# A nanobody against a viral head-tail joining protein

An arginine juts from a strand of the target, a viral head-tail joining protein, with a lysine, several hydrophobic side chains and a helix nearby. Together they form the site this nanobody faces.

Target sequence: MSIFTDAQRKTTEKIQQYGGALRVVRTSPVDEVTGTGGVDTIVGSGKAIQTEYSTRAIDGDKIKVGDKRLLVEASVVLQEDDKVQFAGKIWTVKRIEELNLDGNTRIFAKVQVRA

Starting nanobody: EVQLQASGGGLVQAGGSLRLSCAASGSLFAMYVMAWYRQSPGKERELVAKSWDSDTEYADSVKGRFTISNDAAKNTVDLQMNSLKPEDTAVYYCNADLNGYYDYSDDDDNVWGQGTQVTVSS

Predicted structure:
């Protein structure tokens, strides 16, 4: 067991204990010939802890008023512009910063979201 | 916004004890490295103790005398200070650092509380 696998386990345990449910939603491509697609599907789920950006960090450009940061357990795979359901709201993923120090072990992710 | 509130400082005679408490707003406690630092006049702020999960670390000058502990139910981290010496006199600060082990943090990841004065008289 590597130090990074142990860190992932401990971090996941904390997020599972103190976090809320998060669901990842993706919209399927639209088939322009048939008109099918464009359907929202839950493609992942897990736990996350919501934090807030400090007033100093909010610059009105990259990080806007109302933006939140989610600390997301490693089992959840996200992409920029994904929608997530969390704390009774729908959020758009703006930026993902994964903590992955050995290149092989995702410990958790810091995810900027915007309603 | 996350805030830290330290309390429990005061004046005590050498050999005495004090218990400092740091209360965190929000859910910070679960993910952050929680620490106590101290600073005497004319000196740099120095680490006293830190805690993450079950791991603790202490400055050599306080080992065996100070104990860091946390209470997840109250969202607090405490510093029990026993066998106090005049050289322990300082302003004590509570700190929370999201990625304290990996030096990967920004301004939002490193939060400081207001200091609380501890004065140990001979």
């Amino acid at each position: 067991m590597s130090i990074f696998t142990d860190a992932q386990r401990k971090t996941t345990e904390k997020i599972q204990q103190y976090g809320g449910a998060l669901r990842v939603v993706r919209t399927s491509p639209v088939d322009e010939v048939t008109g099918t697609g464009g359907v929202d599907t839950i493609v992942g789920s897990g736990k996350a802890i919501q934090t807030e950006y400090s007033t100093r960090a909010i610059d009105g450009d990259k990080i806007k008023v109302g933006d939140k940061r989610l600390l997301v357990e490693a089992s959840v795979v996200l992409q920029e512009d994904d929608k997530v359901q969390f704390a009774g709201k729908i959020w758009t993923v703006k930026r993902i910063e994964e903590l992955n120090l050995d290149g092989n072990t995702r410990i958790f992710a810091k995810v900027q979201v915007r309603a | 916004e996350v805030q830290l509130q330290a309390s429990g400082g005061g004046l005590v005679q050498a050999g005495g004890s004090l218990r400092l408490s740091c209360a965190a707003s929000g859910s910070l406690f679960a993910m952050y490295v929680m620490a106590w630092y101290r600073q005497s006049p004319g000196k740099e702020r120095e680490l006293v103790a830190k805690s993450w999960d079950s791991d603790t670390e202490y400055a050599d000058s306080v080992k065996g005398r100070f104990t860091i502990s946390n209470d997840a139910a109250k969202n607090t981290v405490d510093l029990q200070m026993n066998s106090l010496k005049p050289e322990d006199t300082a302003v004590y600060y509570c700190n929370a650092d999201l990625n304290g082990y990996y030096d990967y943090s920004d301004d939002d990841d490193n939060v400081w509380g207001q200091g609380t004065q501890v004065t140990v008289s001979s």

Every structure here is modeled, and every verdict on binding is a prediction drawn from it, with nothing measured. Residues are numbered sequentially along each chain, not by an antibody scheme. Each trial is built on and compared with the best design so far, called the parent sequence.

## The three CDR loops

What happens with A30->W in CDR1 and L98->G in CDR3? The pair is predicted to be damaging and is dropped. In the parent sequence, A30 rests on target Y18 and hydrogen-bonds through its backbone to target K14, while L98 lies against target L71. The variant cannot be placed reliably, so crowding by tryptophan and a gap left by glycine are only possibilities.

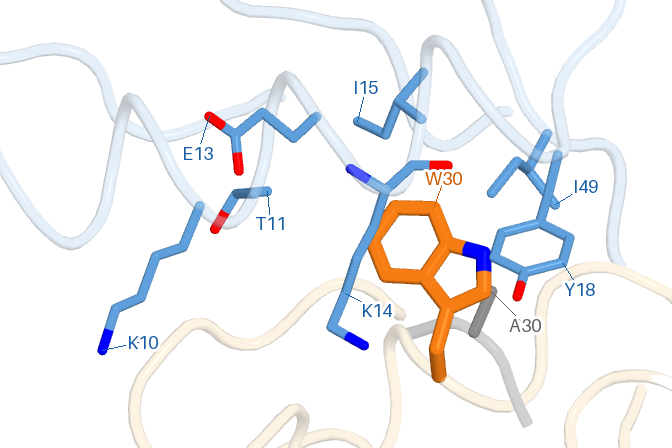
A30->W laid onto the parent pose, with the old side chain gray, the new one orange and target residues, including K14, Y18 and I49, blue. Throughout, dashed lines are the polar contacts of just the one model drawn; the text follows the consensus of the predictions, so the two can differ.

How does A30->N fare alongside D53->P in CDR2? Together they are predicted to diminish binding. Both original residues touch target K14. Asparagine brings a polar group toward target Y18, and proline removes a negative charge beside the lysine, but the variant's position is too uncertain to support either explanation.

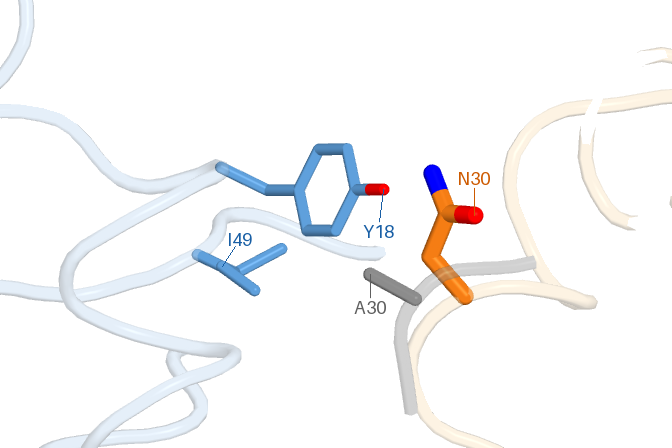
A30->N beside target Y18 and I49.

What about L98->E with Y104->N, both in CDR3? This combination is predicted to be damaging. L98 contacts target L71, whereas Y104 only grazes target E97, L99 and K110. A carboxylate would probably be a poor partner for leucine, although no dependable structure shows where it goes.

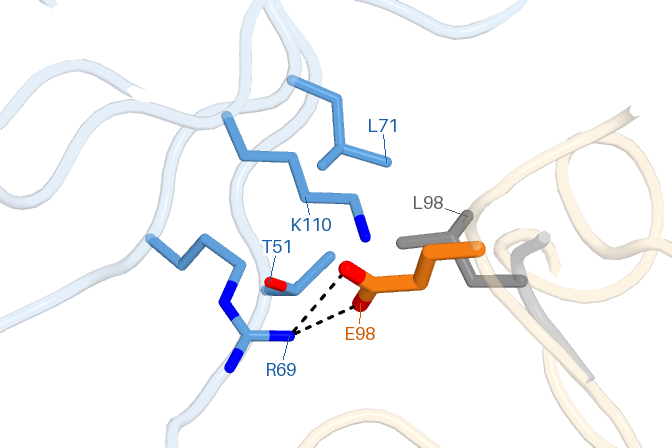
L98->E among target T51, R69, L71 and K110.

What follows when Y32->F in CDR1 and Y104->F each remove a hydroxyl? The trial is predicted to diminish binding. Y32 only brushes target R69, and Y104's contacts are equally faint. With no reliable arrangement for the variant, the contacts do not explain the result.

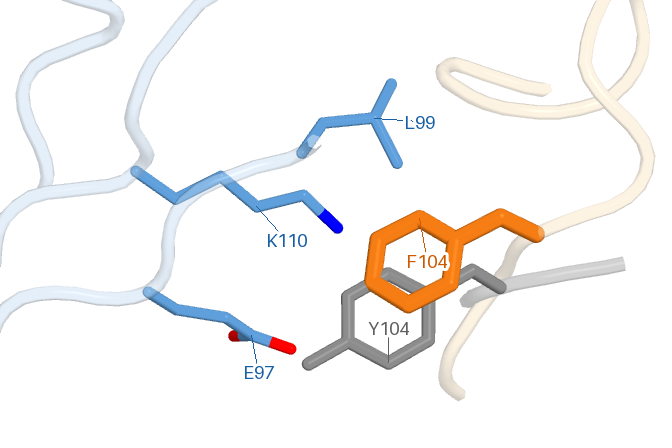
Y104->F near target E97, L99 and K110.

What does D108->P in CDR3 do alone? It is predicted to be damaging. The aspartate hardly reaches target S54 and A57, so there is little direct contact to lose. Proline may force an unsuitable bend on the loop, but the model gives no trustworthy complex to check.

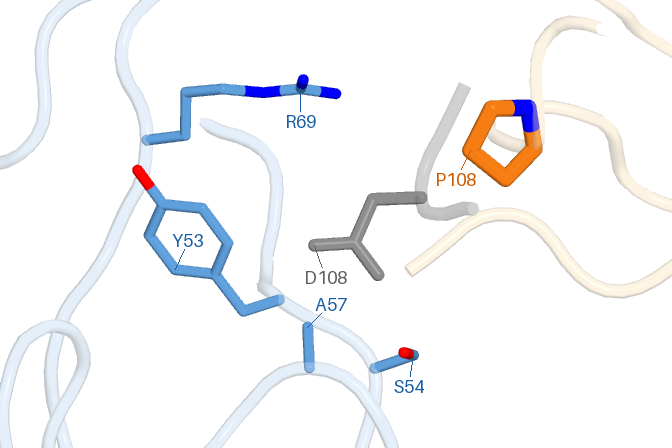
D108->P laid onto the parent pose, near target S54, A57 and R69.

And D53->I together with L98->G? These changes are predicted to diminish binding, leaving the starting design as the parent sequence. They remove the acid beside target K14 and the side chain that meets target L71. Either loss could matter, and the variant's own contacts are uncertain.

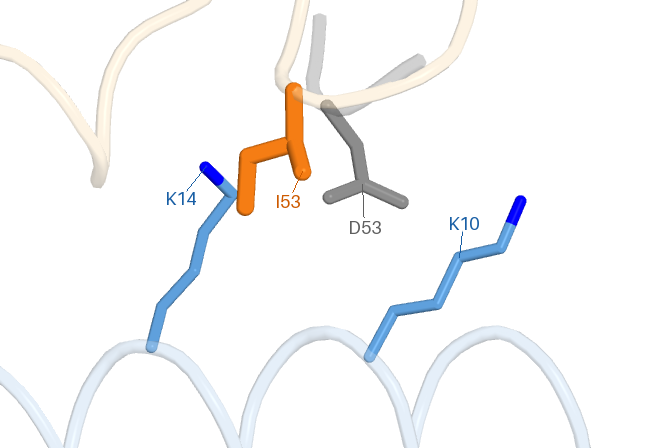
D53->I laid onto the parent pose, beside target K10 and K14.

## The rim and the charged contacts

How does the nanobody respond to L28->R in CDR1 with D108->W? The pair is predicted to boost binding greatly, and this variant becomes the parent sequence. L28 has no lasting contact, but R28 hydrogen-bonds to the backbone of target Y18 and leans on target I49, a good use of a long side chain with a polar tip. W108 settles against target A57.

Elsewhere, binder V2 takes over from E1 against target S54 and also meets target E52, whose backbone gains a hydrogen bond from binder S27. The credit cannot be divided between the two changes.

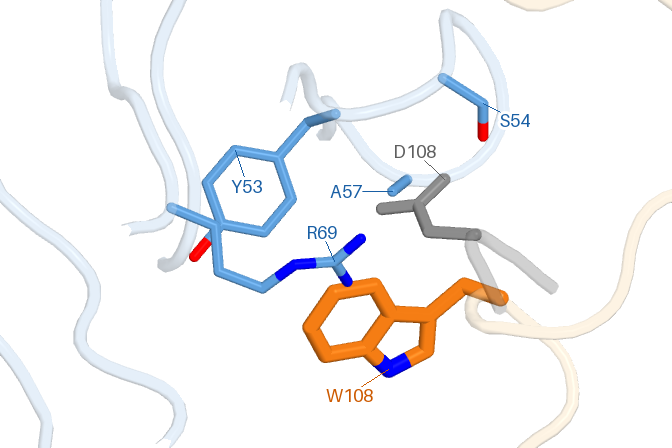
D108->W near target Y53, S54, A57 and R69.

What comes of W52->A in CDR2 with W108->L? The result is predicted to be damaging. W52 lies along target K10 and K14, whose long carbon chains suit an aromatic face, and alanine holds neither. L108 still touches target A57, but binder N99 loses a hydrogen bond to target K110. The missing ring at 52 is a plausible cause, though it is not tested alone.

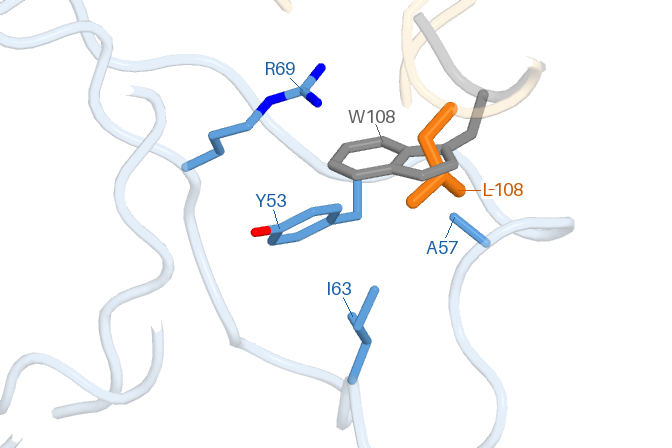
W108->L near target Y53, A57, I63 and R69.

What is the effect of D53->E plus D109->L in CDR3? They are predicted to diminish binding sharply. D53 only skims target K14, but D109 forms salt bridges with target R69 and K110, which leucine cannot do. That makes position 109 the likelier cause, although the variant finds no convincing placement.

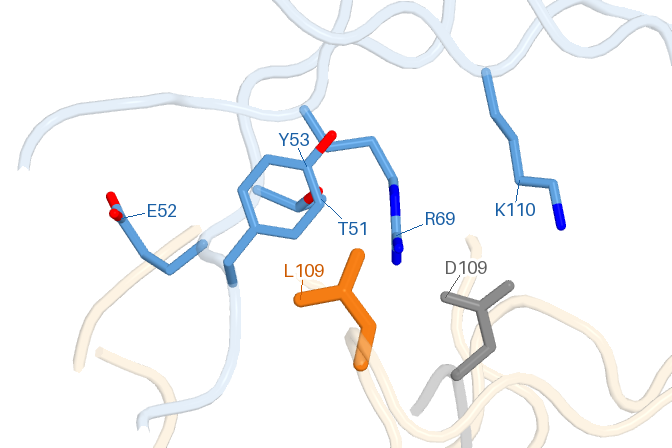
D109->L near target Y53, R69 and K110.

Where do R28->I and W108->D lead? This trial is predicted to be damaging, so R28 and W108 stay. I28 touches target I49 and T51 but lacks arginine's hydrogen bond to the target Y18 backbone. D108 trades target A57 for a salt bridge with target R56, and binder Y101 gains a hydrogen bond to target D6. These gains apparently fall short, perhaps because the contacts acquired by binder V2 and S27 also disappear.

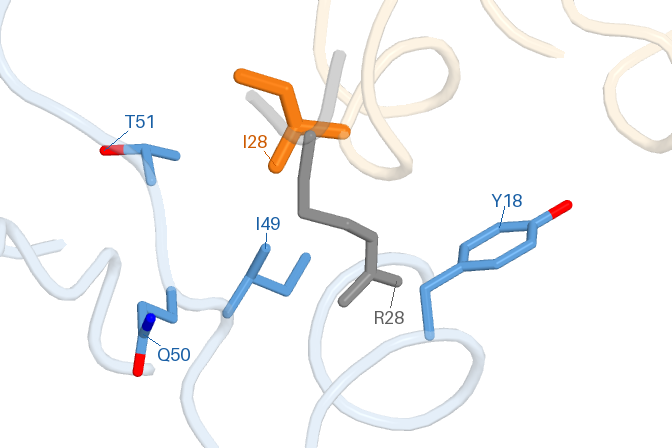
R28->I beside target Y18, I49 and T51.

## The target's first helix and neighboring strands

What if A30->V is combined with Y102->W in CDR3? The combination is predicted to diminish binding. V30 repeats alanine's contacts with target K14 and Y18. W102 keeps tyrosine's packing against target A7, L99, I107 and F108 and adds target L101, but touches target T11 without the former hydrogen bond. Losing that bond may have a cost in this setting, though the valine could also be responsible.

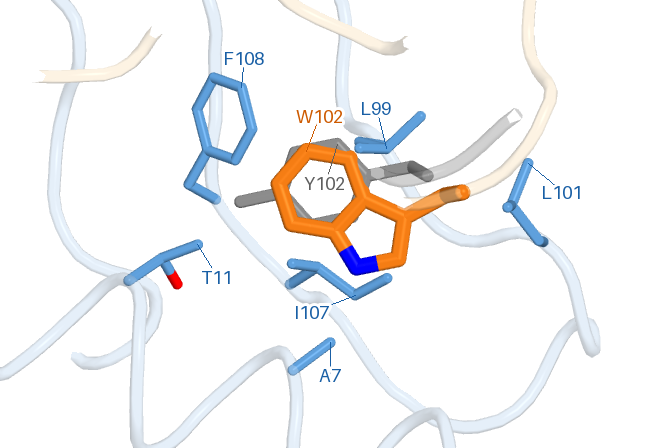
Y102->W among target A7, T11, L99, L101, I107 and F108.

How do A30->I and W108->E perform? They are predicted to be advantageous, and both are carried forward. I30 keeps alanine's contacts and extends to target I49, a fitting hydrophobic partner. E108 leaves target A57 for a salt bridge with target R95 and a backbone hydrogen bond to target R69. Glutamate's extra length may allow a pairing that aspartate does not make here, but either change could supply the gain.

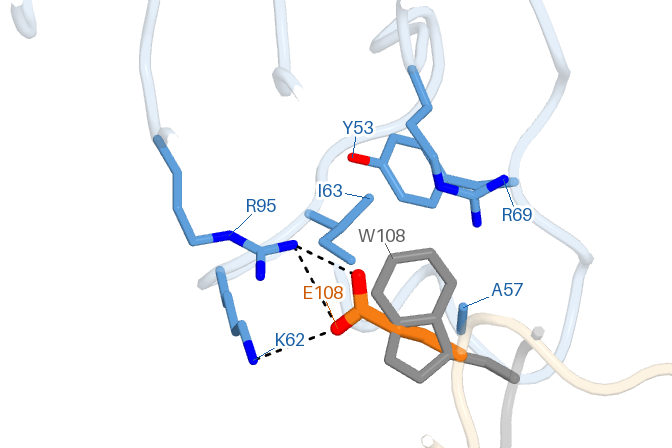
W108->E near target A57, K62, R69 and R95.

What do N99->S and D106->R bring to CDR3? They are predicted to be severely damaging. S99 touches target F108 but gives up asparagine's hydrogen bond to target K110. R106 turns a like-charge encounter with target E97 into a salt bridge, yet now sits near the positive target R95. Binder V2 and S27 also lose contacts, suggesting a disturbance beyond this loop.

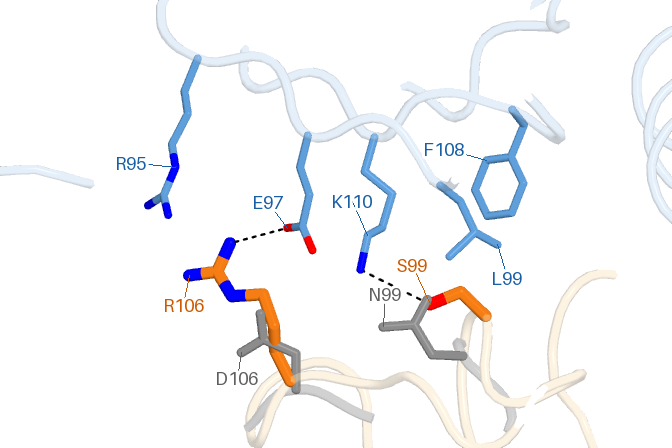
D106->R and N99->S near target R95, E97, F108 and K110.

How about I30->W with Y102->F? This pair is predicted to diminish binding steeply. It replaces the isoleucine resting on target Y18 and I49 and deletes the hydroxyl that bonds to target T11. Neither variant carrying W30 can be positioned with confidence, which hints at excess bulk, though each includes another change.

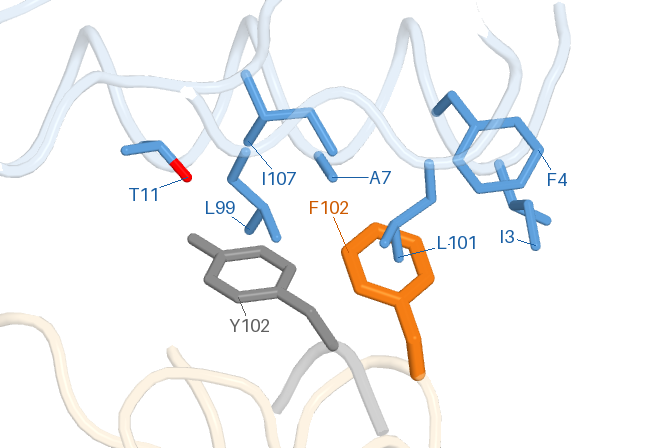
Y102->F among target A7, T11, L99 and I107.

What results from M31->N in CDR1 with N99->H? The changes are predicted to be highly damaging. M31 nestles among target T11, K14, I15, I49, L71 and F108. The shorter, polar N31 hydrogen-bonds to target T11 and still touches K14, but loses the hydrophobic partners. Since H99 preserves a hydrogen bond to target K110, the vacated pocket is the more likely explanation.

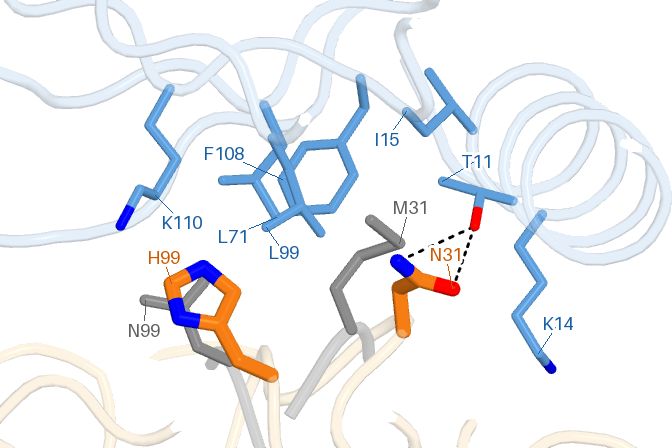
M31->N and N99->H with target T11, I15, L71, F108 and K110.

What happens when Y102->W is paired with N110->Q in CDR3? The trial is predicted to boost binding, and both changes join the parent sequence. W102 lies against target L99 and L101, giving up tyrosine's other contacts, including the bond to target T11, which binder W52 now touches. Q110 just reaches target R56, whereas N110 has no steady partner.

These contacts do not readily explain the gain. Y102->W also appears in a losing trial, so the accompanying change or the altered parent sequence probably matters.

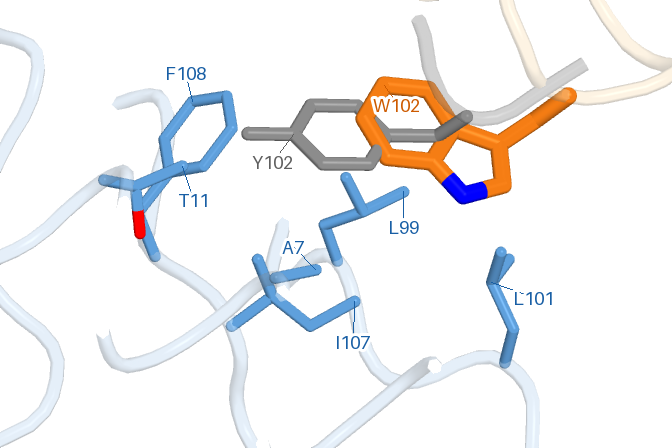
Y102->W with target T11, L99, L101 and I107.

## The strand face and its margins

What do the conservative changes Y32->F and L98->I produce? They are predicted to diminish binding markedly. Y32 now hydrogen-bonds to target R69, which phenylalanine cannot do. I98 keeps target R69 and K110 but exchanges target L71 for F108, and binder S27 and R28 lose their bonds to the target backbone. Both the hydroxyl and leucine's shape may matter, consistent with earlier trials at these positions.

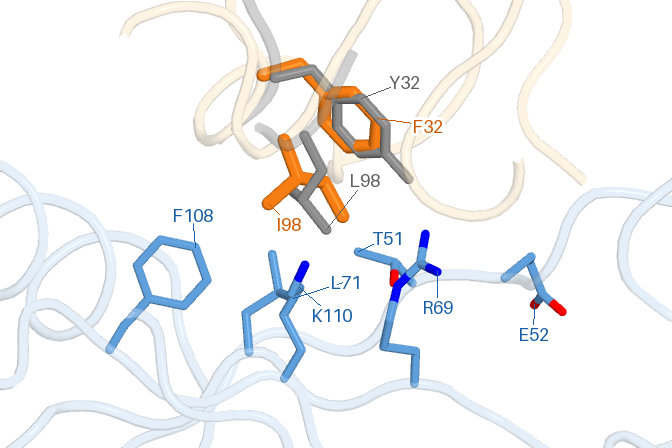
L98->I and Y32->F near target T51, R69, L71, F108 and K110.

How does D106->S do by itself? It is predicted to be tolerated, with essentially no difference, and the parent sequence keeps D106. Serine removes the negative charge near target E97 and makes no lasting contact of its own, so that apparent repulsion probably costs little.

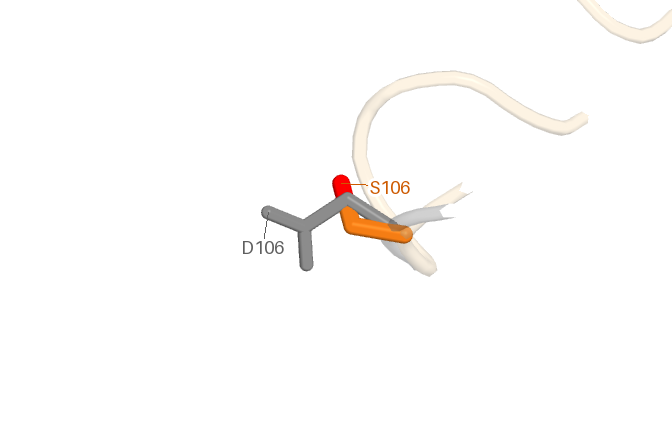
D106->S, with no target residue close enough to be drawn.

What does V33->T in CDR1 do? It is predicted to be advantageous and is kept. Neither residue makes steady contact with the target. Binder W102 loses target L101, and binder E108 loses its backbone bond to target R69, so the contacts do not account for the gain. An effect on the nanobody's own loop shape is possible.

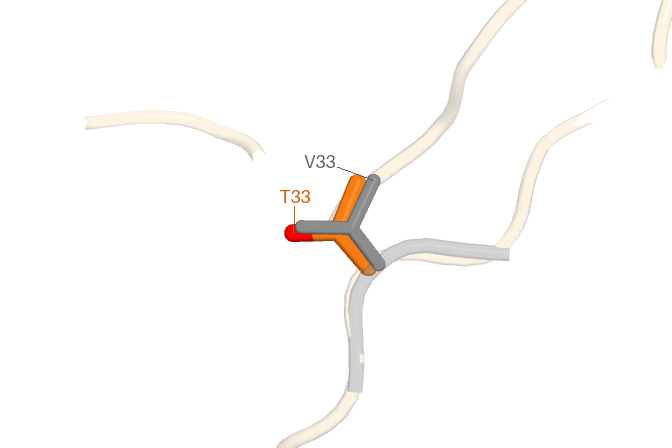
V33->T, with no target residue within drawing range.

## The whole interface

The best design overall carries L28->R, A30->I, V33->T, Y102->W, D108->E and N110->Q. It is predicted to bind far better than the starting nanobody, and its interface is modeled with confidence.

Final sequence: EVQLQASGGGLVQAGGSLRLSCAASGSRFIMYTMAWYRQSPGKERELVAKSWDSDTEYADSVKGRFTISNDAAKNTVDLQMNSLKPEDTAVYYCNADLNGYWDYSDDEDQVWGQGTQVTVSS

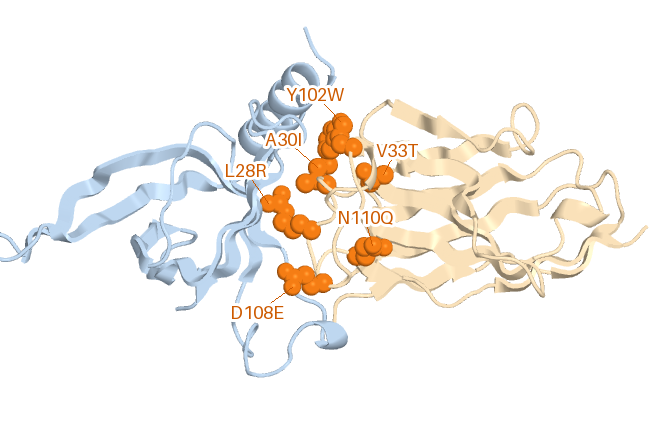
The final complex, with the target pale blue, the binder pale orange and the side chains that differ from the start as orange spheres.

What, then, does this target want from a binder? Along its first helix, the predictions favor an arginine at binder position 28 to reach the target Y18 backbone, an isoleucine at 30 against target Y18 and I49, and a long hydrophobic residue at 31 among target I15, L71 and F108. Target K10 and K14 are suited by the binder's aromatic W52 and acidic D53 and D55.

On the strands, the predictions favor surrounding target R69 and K110 with an acid at binder position 109, hydrogen-bonding side chains at 32 and 99, and leucine at 98. Binder E108 pairs with target K62 and R95, and an aromatic ring at 102 covers target A7 and L99. Threonine is preferred to valine at 33, for reasons the contacts leave open.

The predictions argue against proline at binder position 108 and, less directly because the evidence comes from paired changes, against tryptophan at 30, a short polar residue at 31, replacing L98, or removing the hydroxyl at 32, the ring at 52 or the charge at 109.